# Fitting a minibinder to a helical surface of a DUF2524 protein

A surface that mixes nonpolar side chains with amides poses a double problem: a binder must cover the greasy groups without stranding the polar ones that it takes out of water. The target here, a DUF2524 domain-containing protein from Bacillales, presents such a surface, with methionine, isoleucine and tyrosine set among asparagines and glutamines. Computation, rather than measurement, supplies every structure and every judgment of whether binding rises, falls or holds.

Target sequence: MATRASVDQHINRAEEACKYALEQLEVANQQEHYNTTEYIDAQMMLNESYMELQKLMLSSNKQQKERLYRMQLQINRIQNDMILDQQNLLM

Starting minibinder, 91 residues: SIEEEAEEIIEKSKKVLKKVKEISVKDLKKIVIKIIEEAIEEFKDSDALSESDKQLLKKLKRAVKKTDSKRFLIAVLLQVLQIAVKALANQ

The binder initially meets the target through helices 1 and 4. Each step makes one or more replacements in the template, the best design so far, and is judged against it.

## Helix 1 and the face of helix 4

In step 1, p.Lys14Leu seems to do nothing for predicted binding. Lys14, in binder helix 1, rests against target Met51. Leucine finds no lasting partner, and binder Leu81 also leaves that methionine, while binder Arg71 gains target Tyr34. The lysine contact appears dispensable, and the template is unchanged.

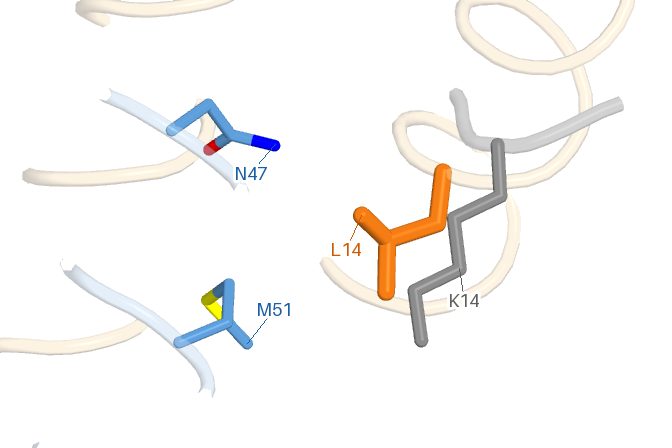
The p.Lys14Leu replacement beside target Asn47 and Met51, with the old side chain gray, the new one orange and target residues blue. Dashes in these pictures mark polar contacts in a single prediction; a bond that most other predictions lack is treated as absent in the text.

Step 2, p.Thr67Ser/p.Ile74Thr/p.Ala75Lys, brings a decline from the template in predicted affinity. No reliable binding arrangement emerges. In the template, binder loop residue 67 has no stable partner, while Ile74 and Ala75 of helix 4 lie against target Ile40 and Ile83, respectively. Polar groups may suit those nonpolar neighbors poorly, but the replacements cannot be judged separately. All are discarded.

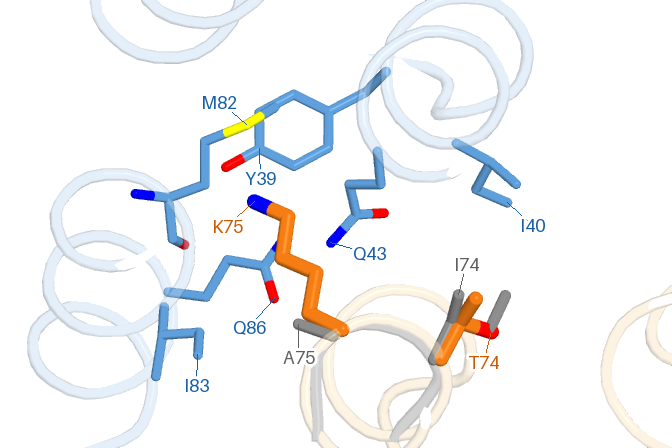
The p.Ile74Thr/p.Ala75Lys replacements, overlaid on the earlier pose, near target Ile40, Gln43 and Ile83.

The p.Thr67Gly/p.Arg71Ala variant of step 3 has about the same computed affinity as the template, which stays in place. Binder position 67 remains out of contact. At the start of helix 4, Arg71 lies against target Thr36 and Tyr39; alanine instead touches Tyr34 and Tyr39, and its backbone hydrogen-bonds to target Asn35 and Gln43. The long, charged side chain seems unnecessary.

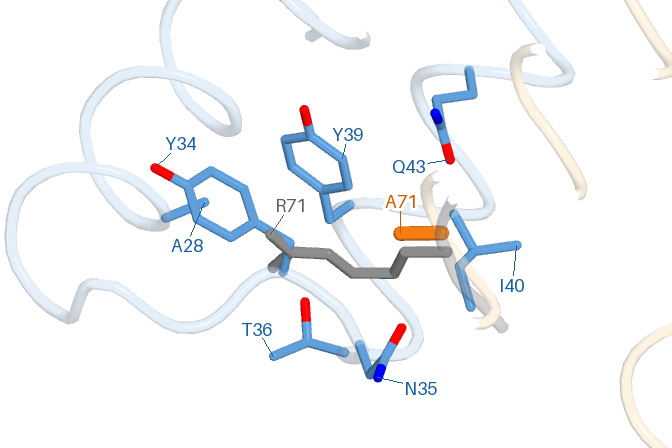
The p.Arg71Ala replacement among target Tyr34, Asn35, Thr36, Tyr39 and Gln43.

With p.Gln82Thr in step 4, the binder's modelled hold on the target loosens, and the replacement is set aside. Binder Gln82 reaches from helix 4 to hydrogen-bond with target Asn47, Asn76 and Gln79 while leaning on Tyr50. The shorter threonine may be unable to span these amides in this template, although the variant cannot be docked with enough confidence to tell.

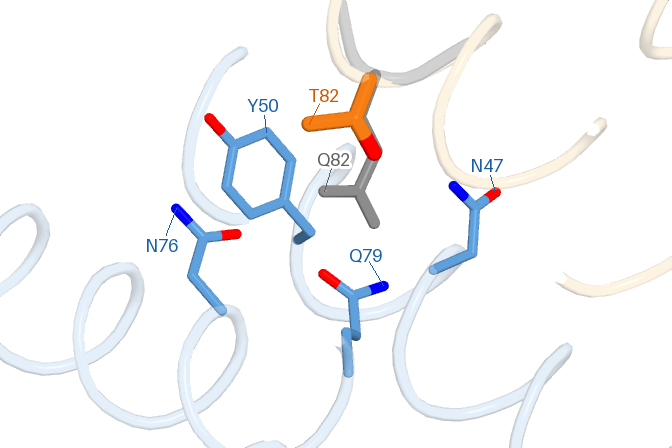
The p.Gln82Thr replacement, overlaid on the earlier pose, near target Asn47, Tyr50, Asn76 and Gln79.

Step 5 compares p.Leu81Val with the template, and the prediction is worse. Binder Leu81 sits against target Met51, whereas the valine variant has no dependable pose. Valine branches closer to the backbone and favors helices less, so it may disturb helix 4. Leucine is retained.

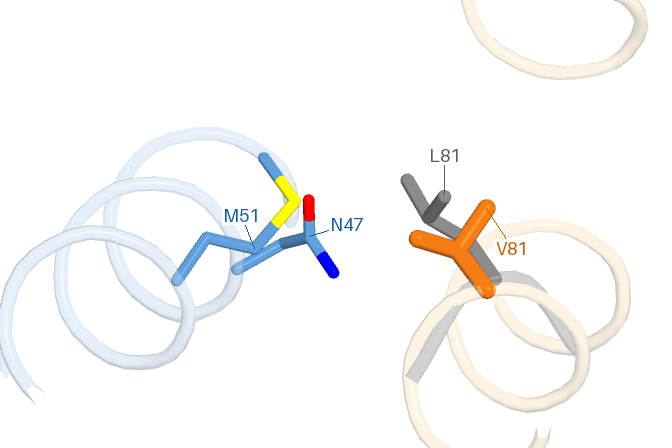
The p.Leu81Val replacement, overlaid on the earlier pose, beside target Asn47 and Met51.

## Around target Ile83 and Tyr50

If p.Lys59Leu/p.Leu60Phe/p.Gln79Arg is applied in step 6, binding is expected to go up. In binder helix 3, position 59 remains without a steady partner, but the larger Phe60 now reaches target Ile83. In helix 4, binder Gln79 only grazes target Asn80 and Ile83; arginine extends along target Gln79 and hydrogen-bonds to Asn80. Either the added nonpolar cover or the new bond could contribute. All three replacements enter the template.

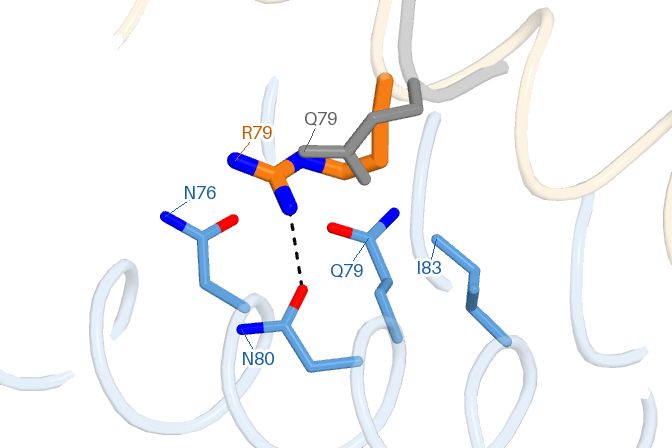
The binder's p.Gln79Arg replacement near target Asn76, Gln79, Asn80 and Ile83.

In step 7, p.Ser69Gly/p.Phe72Ala/p.Leu81Asn seems to leave predicted binding where it is, and is not adopted. The binder loop loses the hydrogen bond from Ser69 to target Gln86. Binder Ala72 keeps contact with that glutamine but gives up target Ile83, and binder Asn81 merely brushes target Asn47 and Met51. Neighbors may compensate, since binder Val76 now meets Ile83 and binder Gln82 engages Asn47 and Met51.

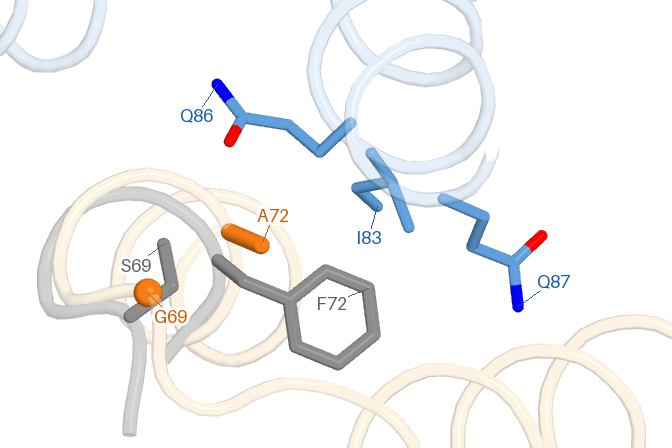
The p.Ser69Gly/p.Phe72Ala replacements near target Ile83, Gln86 and Gln87.

Step 8, p.Lys86Gln, gives an improvement in predicted affinity and becomes the template. Binder Lys86, toward the end of helix 4, has no steady partner, whereas glutamine hydrogen-bonds to target Tyr50 and Gln54. Because this replacement both adds bonds and removes a positive charge, the contacts alone do not identify the cause.

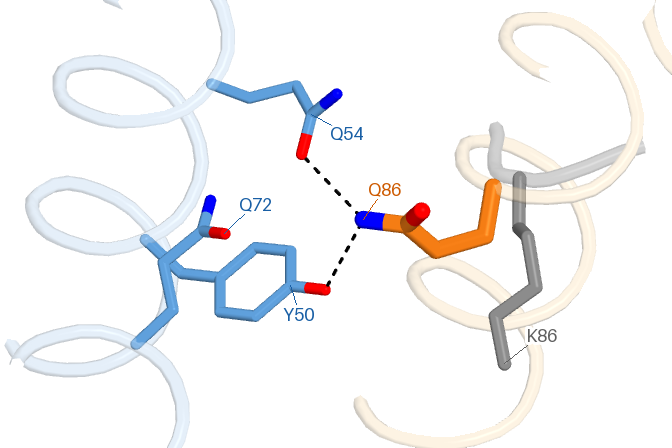
The binder's p.Lys86Gln replacement beside target Tyr50 and Gln54.

## The target helix from Ile40 to Gln54

For p.Phe72Tyr/p.Ile74Tyr/p.Leu78Phe in step 9, computed affinity is lower than the template's. Binder Tyr72 keeps target Ile83 but loses Gln86 and Gln87. Binder Tyr74 abandons target Ile40 and Gln43, while Phe78 adds target Met44 to the leucine's partners, Gln43 and Asn47.

The binder shifts, with helix 1 gaining target Met51, Lys55 and Leu58. Three contacts disappear: binder Leu17 with target Met44, the salt bridge from binder Lys21 to target Asp41, and the bond from binder Ser69 to target Gln86. The combined aromatic bulk may fit poorly, and the variant is dropped.

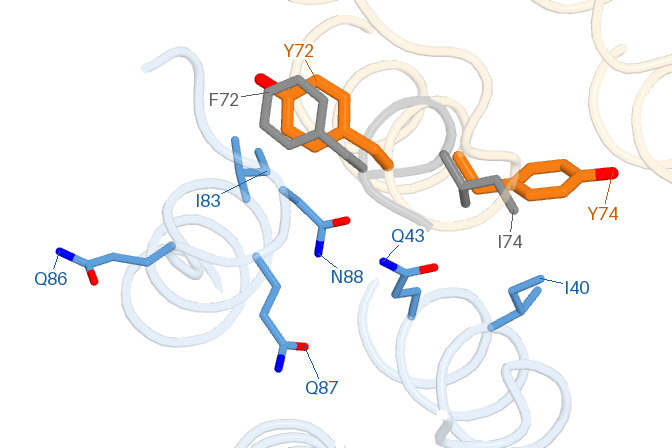
The p.Phe72Tyr/p.Ile74Tyr replacements near target Ile40, Gln43, Ile83, Gln86 and Gln87.

With p.Leu78Arg in step 10, the predicted grip weakens, so leucine stays. Binder Leu78, midway along helix 4, lies across target Gln43 and Asn47, but arginine retains only Asn47. Contacts form elsewhere, including binder Leu56 with target Asn80, while those of binder Leu17, Lys21 and Ser69 again vanish. A charge is probably costly here without a compensating partner.

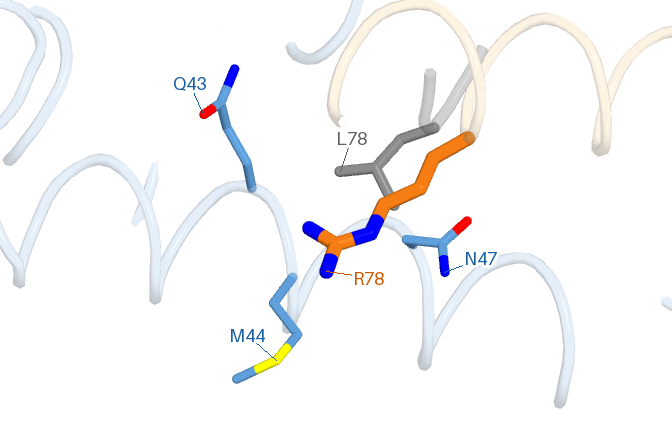
The p.Leu78Arg replacement beside target Gln43, Met44 and Asn47.

Step 11 sets p.Lys66Leu/p.Ile74Tyr/p.Leu81Tyr against the template, and it comes out worse in the computation. Binder position 66, in helix 3, remains marginal. Tyr74 keeps target Ile40 and trades Gln43 for Met44, while Tyr81 only skims target Asn47 and Met51. Binder Leu17, Lys21 and Ser69 lose their partners once more. The rings may be too large for this face, though neither is tested alone. Nothing is carried forward.

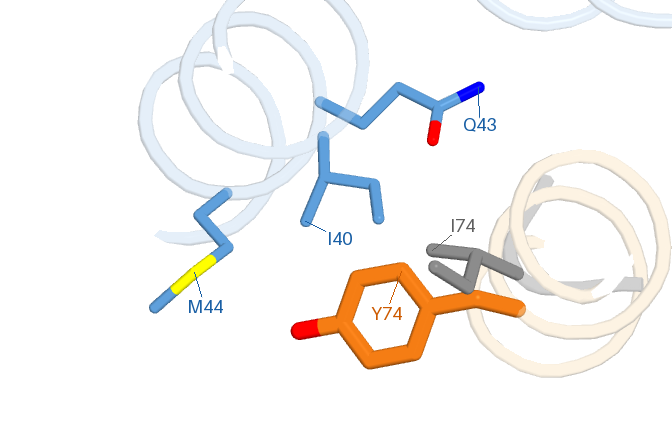
The p.Ile74Tyr replacement beside target Ile40, Gln43 and Met44.

If p.Gln86Gly is applied in step 12, binding is expected to stay flat. Glycine gives up the hydrogen bonds from binder Gln86 to target Tyr50 and Gln54 at no evident cost. This suggests that the gain in step 8 owes more to removing lysine than to forming those bonds. The template keeps glutamine.

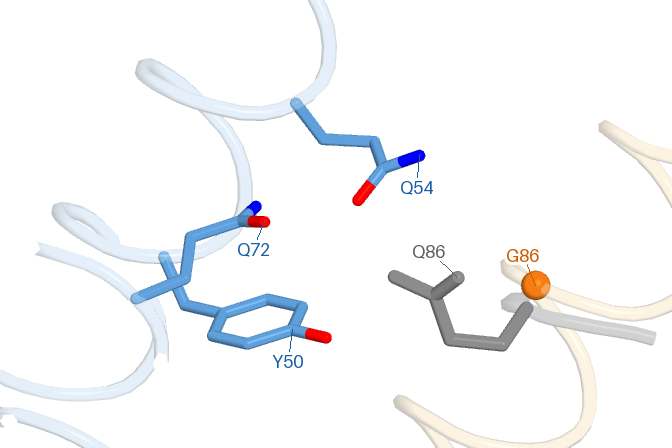
The binder's p.Gln86Gly replacement near target Tyr50 and Gln54.

In step 13, p.Ile74Val appears to make no difference to predicted binding. Valine preserves the isoleucine's contacts with target Ile40 and Gln43, and binder Lys70 also settles against Ile40. A compact, branched hydrocarbon seems sufficient here. The template retains isoleucine.

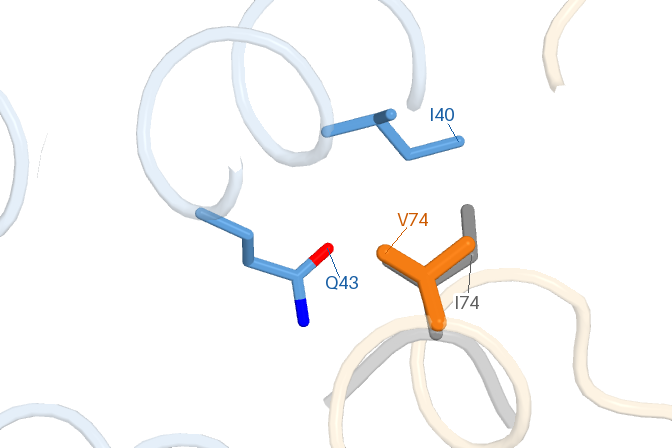
The p.Ile74Val replacement against target Ile40 and Gln43.

## The target's amide cluster and its flanks

Step 14, p.Phe72His/p.Gln82Ile/p.Val85Arg, brings a steep decline in predicted affinity, with no credible pose, and is rejected. In the template, binder Phe72 covers target Ile83, Gln82 bonds to target Asn76 and Gln79, and Val85 rests on target Met51. The replacements put polar groups at two nonpolar contacts and a hydrocarbon at a polar one. Any of these mismatches could contribute.

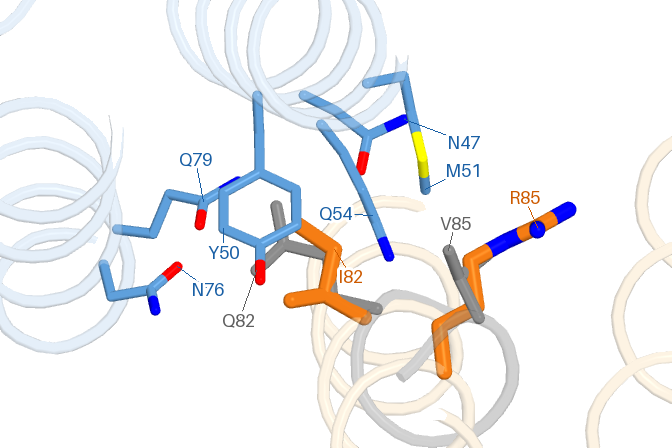
The p.Gln82Ile/p.Val85Arg replacements near target Tyr50, Met51, Asn76 and Gln79.

The p.Ala63Lys/p.Gln82Thr variant of step 15 has much higher computed affinity and becomes the template. Binder Ala63, in helix 3, has no steady partner, but lysine reaches target Leu84, plausibly with its hydrocarbon stem. Binder Thr82 gives up the bond to target Asn76 while keeping Tyr50 and the bond to target Gln79. Binder Arg79 now touches Asn76, Val76 meets target Ile83, and Leu78 gains target Met44.

The contacts of binder Leu17, Lys21 and Ser69 disappear here too, so their loss need not be harmful. Threonine alone fares worse in step 4; its effect may depend on Lys63 or on the intervening replacements, and neither member of the pair can claim the gain.

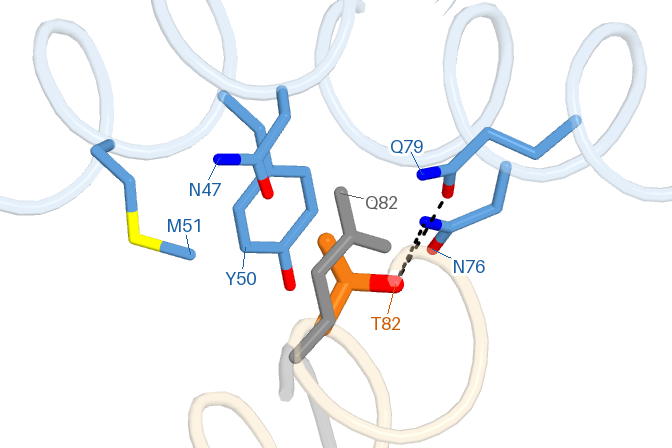
The p.Gln82Thr replacement among target Asn47, Tyr50, Asn76 and Gln79.

With p.Phe60Pro/p.Phe72Thr/p.Arg79Gly in step 16, the modelled hold loosens greatly, and no trustworthy complex is found. All three original binder residues touch target Ile83, and Arg79 also bonds to target Asn80. The replacements strip away that cover, and proline and glycine may also destabilize their helices. The template stands.

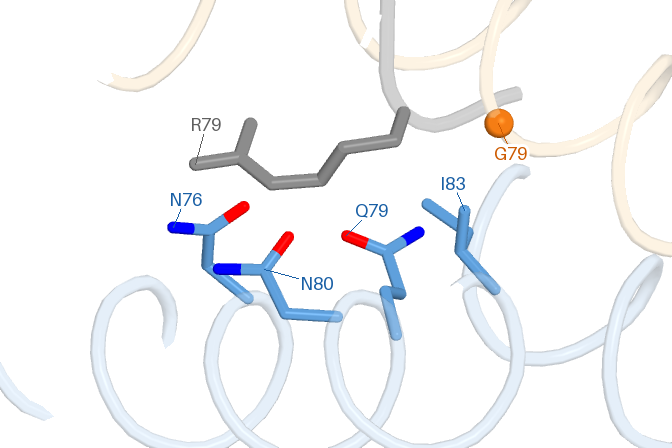
The binder's p.Arg79Gly replacement near target Asn76, Gln79, Asn80 and Ile83.

## The start of binder helix 4

Step 17 compares p.Arg71Tyr/p.Phe72Ile with the template, and the two are computed to be about equivalent. Binder Tyr71 keeps the arginine's partners, extends to target Ile40, and hydrogen-bonds to the target backbone at Tyr34, Asn35 and Thr36. Binder Ile72, however, makes only glancing contact with target Met82 and Ile83, and binder Lys63 moves from target Leu84 to Ile83. Gains and losses may cancel. The pair is not adopted.

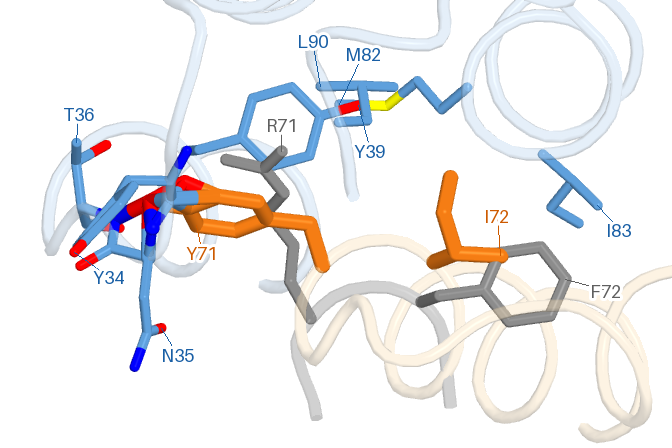
The p.Arg71Tyr/p.Phe72Ile replacements near target Tyr34, Asn35, Thr36, Tyr39, Met82 and Ile83.

If p.Ala75Gly is applied in step 18, binding is expected to go up, and the replacement is kept. Alanine and glycine both scarcely reach target Gln43 and Ile83. The binder also loses the backbone bond from Arg71 to Gln43 and the contact of Val76 with Ile83. Removing a methyl group might let the helices settle together, but the contacts do not explain the gain.

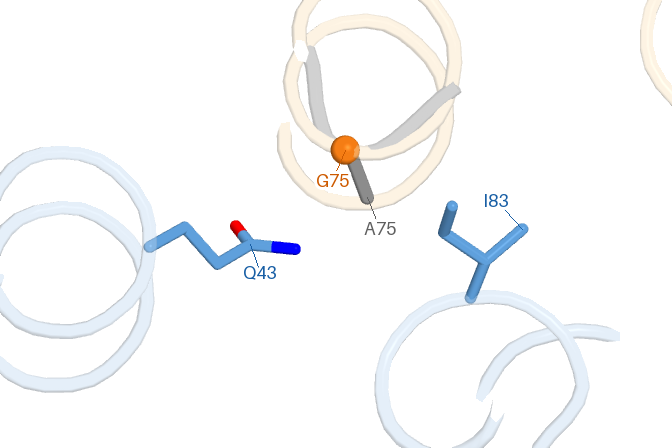
The p.Ala75Gly replacement near target Gln43 and Ile83.

## The assembled interface

The best design is that of step 18, carrying p.Lys59Leu/p.Leu60Phe/p.Ala63Lys/p.Ala75Gly/p.Gln79Arg/p.Gln82Thr/p.Lys86Gln. It is predicted to bind far better than the starting design, through a confidently modelled interface.

Final sequence: SIEEEAEEIIEKSKKVLKKVKEISVKDLKKIVIKIIEEAIEEFKDSDALSESDKQLLKLFKRKVKKTDSKRFLIGVLLRVLTIAVQALANQ

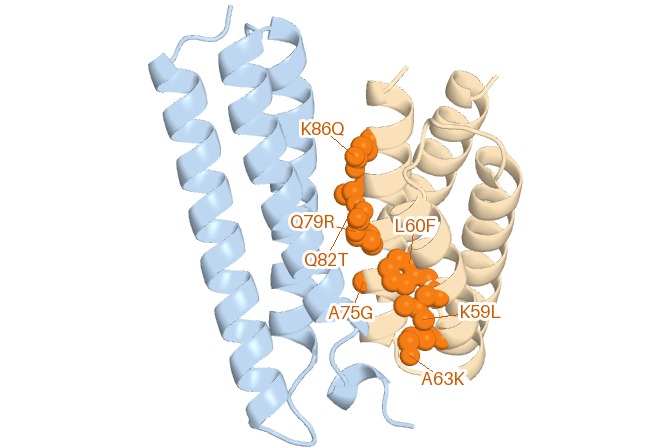
The final complex, with the target pale blue, the binder pale orange and side chains that differ from the start shown as orange spheres.

The predictions favor binding through helices 3 and 4, without the original helix 1 contacts. Along one target helix, they favor moderately sized aliphatic binder residues: isoleucine or valine at 74 against target Ile40, Leu78 across target Gln43, Met44 and Asn47, and Leu81 and Val85 over target Met51. On the other side, binder Phe60 and Phe72 cover target Ile83, while binder Leu59 and Lys63 meet target Leu84. Between these patches, binder Arg79 and Thr82 offer hydrogen bonds to target Asn80 and Gln79. The replacements at 59, 60, 63, 79 and 82 are supported only in combination.

The predictions also favor glycine at binder position 75 and an uncharged residue at 86, and tolerate variety at 71 and, in some combinations, at 72. They disfavor arginine at 78, valine at 81, combinations that crowd aromatic rings into 74, 78 and 81, and the simultaneous removal of the side chains surrounding target Ile83.